# Mutating a nanobody against an SprT-like domain-containing protein

The target was an SprT-like domain-containing protein from an unclassified Septimatrevirus.

Target sequence: MLTKLRNYRTIVAYKKGVSTMQHPDDVQYFERLRAIGFEIAKANNIRCLVIEPKRRAGGAYGLAYLSECRISIEVRGKELMRDGGEWAKNRYRHACNLHTLAHELAHLQEHQTHGKTGHGPRFRTYETALLAAVMQLDATSPH

Starting nanobody, numbered sequentially rather than by an antibody scheme: EVQLVESGGGVVQPGGSLRLSCVASRITVGDDWMAWYRQTPGNQRDWLATILPSGDTVYADSVKGRFTVSRDNAKNTVYLQMNSLRPEDTALYYCRDFDYGYWGQGTLVTVSS

Backbone model:
Amino acid sequence: MLTKLRNYRTIVAYKKGVSTMQHPDDVQYFERLRAIGFEIAKANNIRCLVIEPKRRAGGAYGLAYLSECRISIEVRGKELMRDGGEWAKNRYRHACNLHTLAHELAHLQEHQTHGKTGHGPRFRTYETALLAAVMQLDATSPH
Amino acid sequence: EVQLVESGGGVVQPGGSLRLSCVASRITVGDDWMAWYRQTPGNQRDWLATILPSGDTVYADSVKGRFTVSRDNAKNTVYLQMNSLRPEDTALYYCRDFDYGYWGQGTLVTVSS
Repeated sequence: MLTKLRNYRTIVAYKKGVSTMQHPDDVQYFERLRAIGFEIAKANNIRCLVIEPKRRAGGAYGLAYLSECRISIEVRGKELMRDGGEWAKNRYRHACNLHTLAHELAHLQEHQTHGKTGHGPRFRTYETALLAAVMQLDATSPH
Repeated sequence: EVQLVESGGGVVQPGGSLRLSCVASRITVGDDWMAWYRQTPGNQRDWLATILPSGDTVYADSVKGRFTVSRDNAKNTVYLQMNSLRPEDTALYYCRDFDYGYWGQGTLVTVSS
């Protein structure tokens, strides 16, 4: 169910000025998610070079690009407003976004440690530990 | 407006137990991450425990095995059962929802002989 970004390079380069995350609030929110992700990665010895907004909605909420040490996150909540829907919540679906962040970092961690990654018990152990780390770190950064 | 109201705090001796409650209004606790935090003067709030919509729970290492988070969806209430309390557990305890970012006003727990 992975959404493909192939050949998007040419189109995105042409439309760079109209790419996702153009609203200042969305950019600011994503910067907070990115900062959390990099700090968690550093604390857990995960090589993560890029944390970026996912360009297309739909499919998986996050992607891990294992060879590139890169993850992409679909920010939930605000997308309803950007697609013409009303803001149904006060803000972003923060719990969902943090979960996606921990999930994709767990894929990087498992792959870098064991040479492959999936959704078995080993992955869940990594994911649970990263969720705990995210929850602890987020306590010191009010929304 | 969302309100989270904690209760159940009090004074207890070391080794004792307390059960905290958080009653929510205008949100459904079963649809959100609901969490407990605590804070001592001059320090940041420390995360303790979270219950997910699935019913799965996650705990900070400092309280794992001593504290249990649970909820009653019919009462729209989240609980924190605290056992084997220690003087360092003395703090103001807060309930929080993650999606909306609301906090309760806190309930004070004092552990002293």

All structures and effects on binding described here came from computation, not from measurement.

## Round 1: W33F and D99Y

With W33F in CDR1 and D99Y in CDR3, the nanobody was expected to be a weaker binder than the starting design. W33 had lain against the target's helical residues A95, L98, H99, L131 and M135, while D99 had formed a salt bridge with target R93 and a hydrogen bond to the backbone of A95.

The variant could not be placed reliably, so the smaller ring and the missing charge were only plausible causes. The starting design remained the template, the best design so far and the basis for the next mutations.

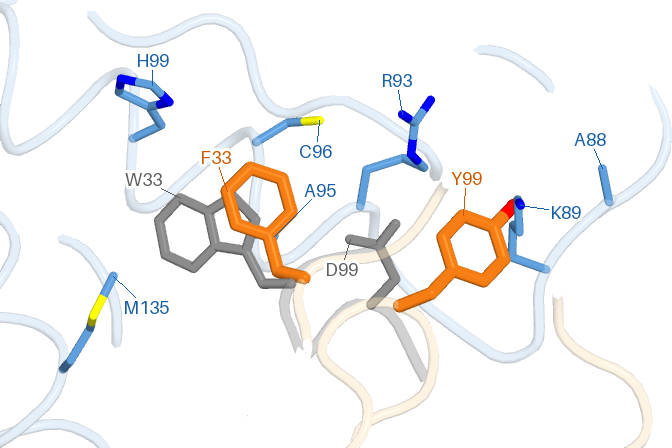
W33F and D99Y laid onto the earlier pose near target R93, A95, H99 and M135, with old side chains in gray, new ones in orange and target residues in blue. Only one of the repeated predictions is pictured each time, with dashes for its possible hydrogen bonds; the text follows the consensus of the predictions, so the two can differ.

## Round 2: F98N and D99W

The CDR3 pair F98N and D99W scored far below the template. F98 had covered a hydrophobic patch made of target A95, L98 and M135, a surface that a small polar amide would probably suit poorly. Tryptophan at 99, meanwhile, had no charge to offer target R93. No dependable pose emerged to check either idea, and both mutations were dropped.

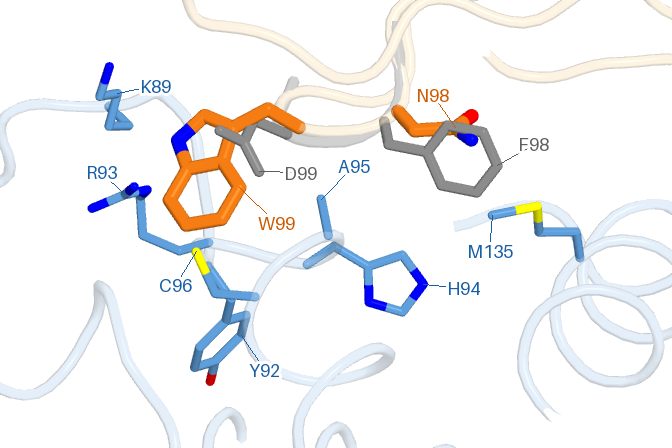
F98N and D99W laid onto the earlier pose beside target R93, H94, A95 and M135.

## Round 3: W33F and V58I

Combining W33F with V58I in CDR2 gave a design that scored about level with the template. F33 still reached target A95, H99 and M135, but no longer L98 or L131. Whereas V58 had only grazed target T128, the longer I58 rested against L131.

One mutation may have compensated for the other, or both may have been nearly neutral. The result did point to D99Y as the likelier problem in round 1. The template was unchanged.

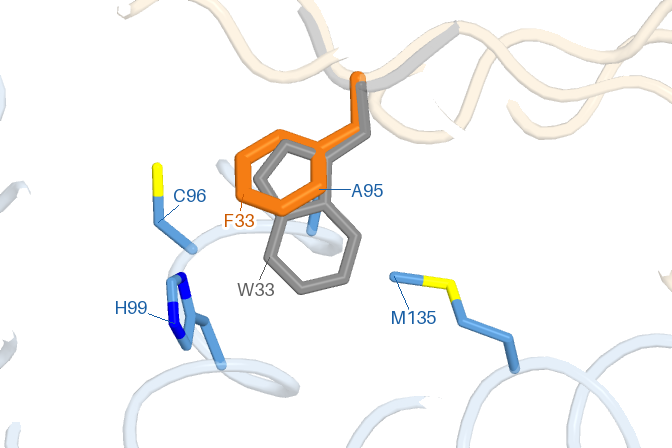
W33F near target A95, C96, H99 and M135, with the old binder laid onto the new pose.

## Round 4: T50I and D99N

T50I in CDR2, together with D99N, was expected to give a weaker binder. T50 had touched target M135, and isoleucine may have been too bulky there. Asparagine kept roughly the shape of D99 but lacked the charge needed for a salt bridge with target R93. The modelled complex was too uncertain to separate these explanations, and neither mutation was kept.

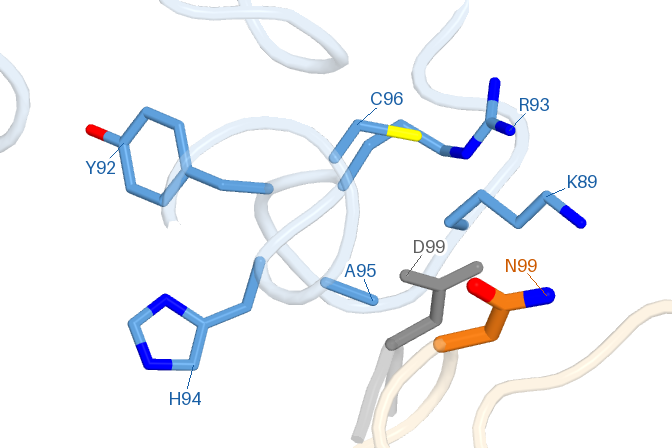
D99N superimposed on the earlier pose near target Y92, R93, H94 and A95.

## Round 5: W33Y and Y100E

The variant carrying W33Y and Y100E scored above the template. Y33 gave up the tryptophan's contacts with target L98, L131 and M135, lay against A95, C96 and H99, and formed a hydrogen bond to H99. In CDR3, Y100 had simply leaned on target N90, whereas E100 made a salt bridge with target K78 and used its backbone to hydrogen-bond to N90.

The nanobody also moved, bringing its L52 onto target L131 and breaking the salt bridge between its R96 and target D138. The new polar pairings plausibly outweighed the losses, although neither mutation could be credited alone. This design became the template.

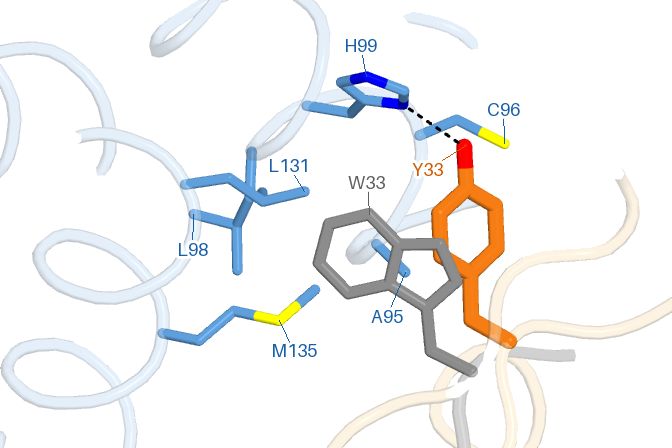
W33Y among target A95, C96, L98, H99, L131 and M135.

## Round 6: D99F and E100Y

D99F and the reversion E100Y produced a design expected to be a weaker binder than the new template. In a shifted pose, F99 lay against target L80 and R93, while Y100 met target W87 and kept the backbone hydrogen bond to N90. The salt bridges to target R93 and K78 were gone, and binder T50 had left target M135. Aromatic packing seemed a poor exchange for charge pairing along these basic loop residues, and the template stood.

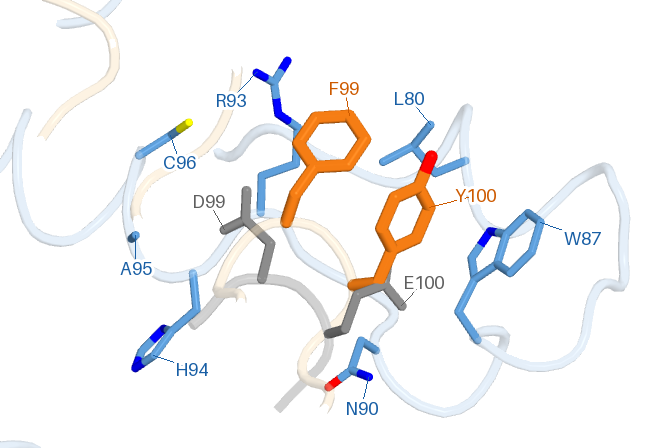
D99F and E100Y with target L80, W87, N90 and R93.

## Round 7: T50Y and V58L

With T50Y and V58L in CDR2, the design scored far below the template. T50 had been in contact with target M135, and V58, in the template's pose, with target L131. Enlarging both side chains may have crowded the helix they already touched, though the variant gave no trustworthy structure to show this. The pair was discarded.

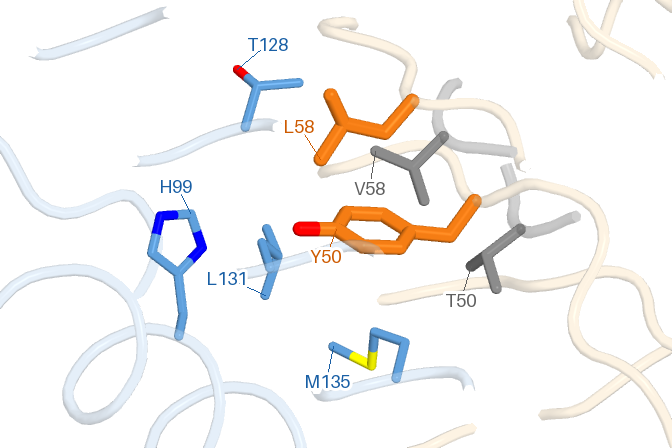
T50Y and V58L near target H99, T128, L131 and M135.

## Round 8: Y33D and D99I

Y33D paired with D99I was expected to make a much weaker binder. Aspartate at 33 removed the ring that had lain on target A95, C96 and H99 and put a charge near a largely nonpolar surface. Isoleucine at 99 could not pair with the charge of target R93. Either could have been costly, but the variant's position on the target was unresolved. Y33 and D99 stayed.

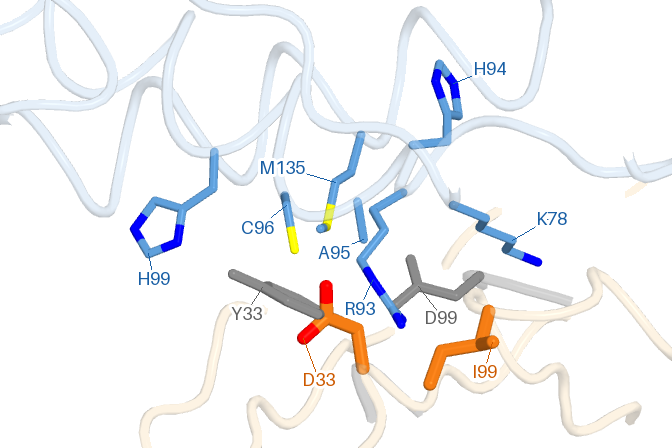
Y33D and D99I laid onto the earlier pose by target R93, A95, C96 and H99.

## Round 9: L52H and Y59I

The CDR2 mutations L52H and Y59I scored far below the template and were not kept. L52 had made a leucine-to-leucine contact with target L131, which a more polar histidine might have matched badly. Y59 had only brushed target A132, so its contacts explained little, and the variant had no reliable pose to examine.

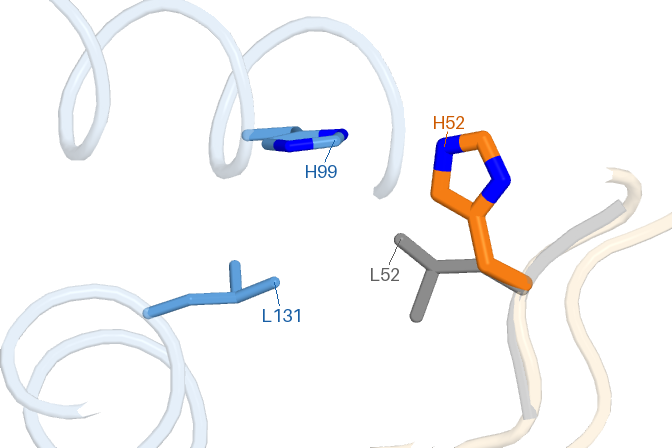
L52H overlaid on the earlier pose next to target H99 and L131.

## Round 10: L52F and Y59V

At the same positions, L52F and Y59V were expected to yield a much weaker binder, again without a credible pose. Phenylalanine is hydrophobic, so polarity at 52 could not explain both rounds. Perhaps a ring fitted poorly against target L131, or perhaps the nanobody needed Y59 to support its own structure, since both variants put a beta-branched residue there. The template kept L52 and Y59.

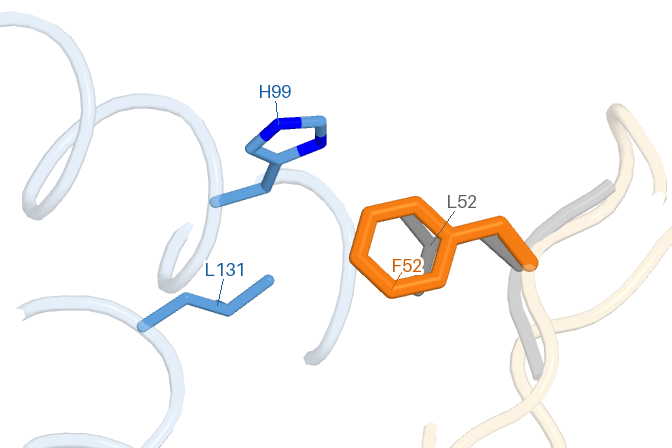
L52F beside target H99 and L131.

## Round 11: R96P and F98W

R96P and F98W in CDR3 scored below the template. R96 had only a glancing contact with target D138 by then, and P96 made no consistent contact. W98 retained target A95 and M135 but exchanged L98 for H94.

As the nanobody shifted, its D32 gained contact with target Y92. However, T50 left target M135, D99 lost its packing against target R93, and E100 lost its salt bridge to target K78. The larger ring or the proline's constrained backbone may have displaced CDR3. Neither was carried forward.

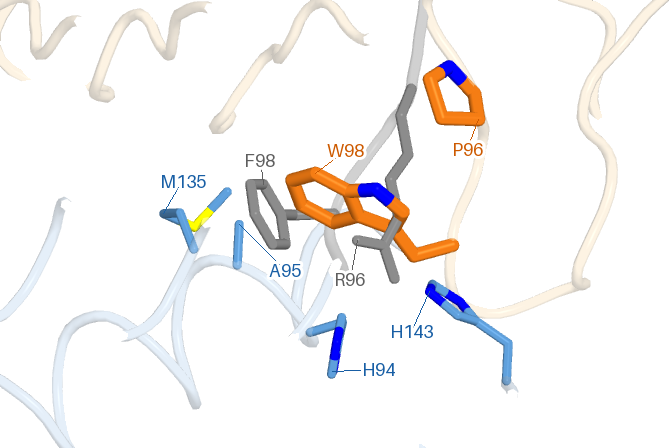
R96P and F98W near target H94, A95, M135 and H143, with the old binder laid onto the new pose.

## Round 12: Y33F and D99F

A design with Y33F and D99F was expected to be a much weaker binder. It lacked both the tyrosine hydroxyl, the likely hydrogen-bonding partner of target H99, and the carboxylate that had paired with target R93. Losing these together may have left little to orient the loops, although no pose was firm enough to confirm it. The template stayed as it was.

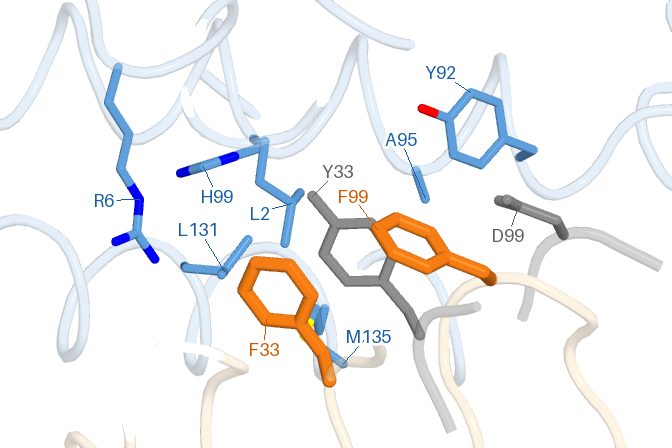
Y33F and D99F with target Y92, A95, H99, L131 and M135.

## Round 13: T57K and D99F

T57K in CDR2, combined with D99F, scored far below the template and was set aside. T57 had scarcely reached target T128, and the variant could not be positioned with any certainty, so the lysine's role was unclear. Loss of the salt bridge to target R93 was the readier explanation, since replacing D99 had accompanied a decline with every partner mutation so far.

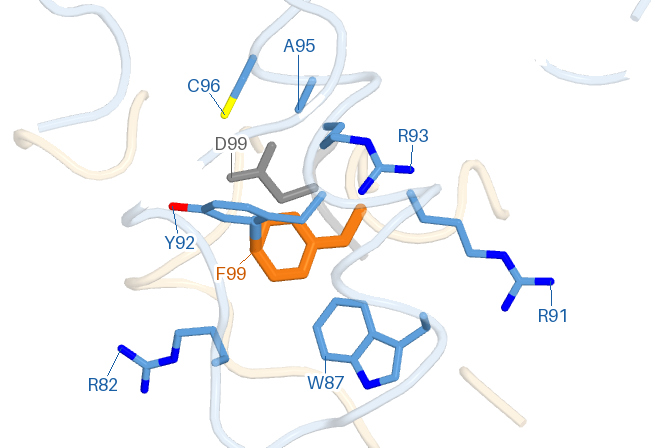
D99F near target W87, Y92, R93 and A95.

## Round 14: D32E and E100N

With D32E in CDR1 and E100N in CDR3, the nanobody was expected to be a stronger binder. Neither aspartate nor glutamate at 32 held a steady contact with the target. N100 made a hydrogen bond to target K78 in place of the salt bridge, and the backbone hydrogen bond to target N90 disappeared. Next door, D99 gained packing against target A95.

These contacts did not clearly explain the gain, but they suggested that position 100 did not need a negative charge. Both mutations entered the template.

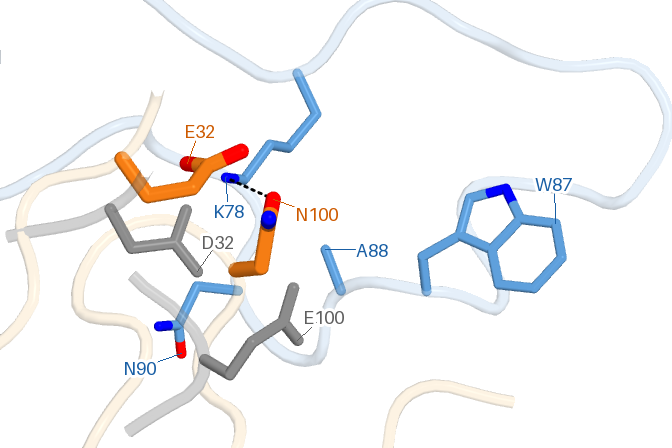
D32E and E100N, shown with target K78, W87, A88 and N90.

## Round 15: G101R and Y102D

The CDR3 pair G101R and Y102D scored above the template. Y102 had rested on target K89 and hydrogen-bonded to the backbone of E86 and W87, whereas D102 formed a salt bridge with K89. R101 lay against target N90, which the glycine had hardly touched, but also brought its positive charge close to target R32.

Binder D99 moved its packing from target A95 to H94, and N100 lost its hydrogen bond to target K78. The new salt bridge and packing may have outweighed the losses and any repulsion, though the mutations were not tested separately. Both were kept.

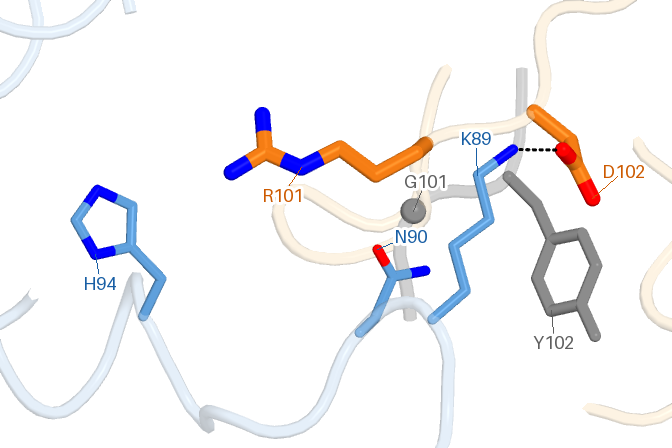
G101R and Y102D by target K89, N90 and H94, with the old binder laid onto the new pose.

## The final design and what the predictions favored

The round 15 design was the best overall and was expected to be a much stronger binder than the start. It differed by D32E, W33Y, Y100N, G101R and Y102D. In its confidently predicted complex, E32 formed a salt bridge with target R93, a contact not seen when that mutation was introduced.

Final nanobody: EVQLVESGGGVVQPGGSLRLSCVASRITVGDEYMAWYRQTPGNQRDWLATILPSGDTVYADSVKGRFTVSRDNAKNTVYLQMNSLRPEDTALYYCRDFDNRDWGQGTLVTVSS

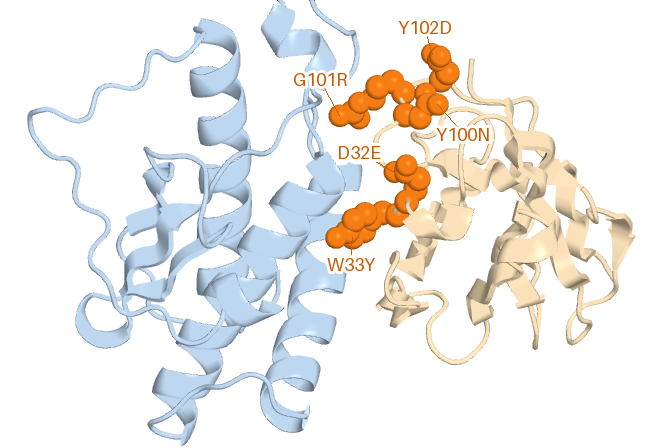
The whole final complex, with the target in pale blue, the binder in pale orange and side chains that differ from the start as orange spheres.

Against the target's helices, the predictions favored largely hydrophobic side chains. Binder F98 covered target A95, L98 and M135, and framework W47 lay on A132, M135 and Q136. In CDR2, T50 met target M135, while L52 and V58 met L131. At position 33, the favored designs had an aromatic ring that could also hydrogen-bond to target H99.

Along the target's basic loop, they favored well-placed acids: D99 and E32 for R93, and D102 for K89. D99, which also hydrogen-bonded to the backbone of target H94 and A95, had the most consistent support, although it was never mutated alone. Position 100 accepted either an acid or a neutral amide.

The predictions argued against removing the charge at 99, putting small polar residues at 33 or 98, enlarging 50 and 58 together, combining a ring at 52 with the loss of Y59, and pairing proline at 96 with tryptophan at 98.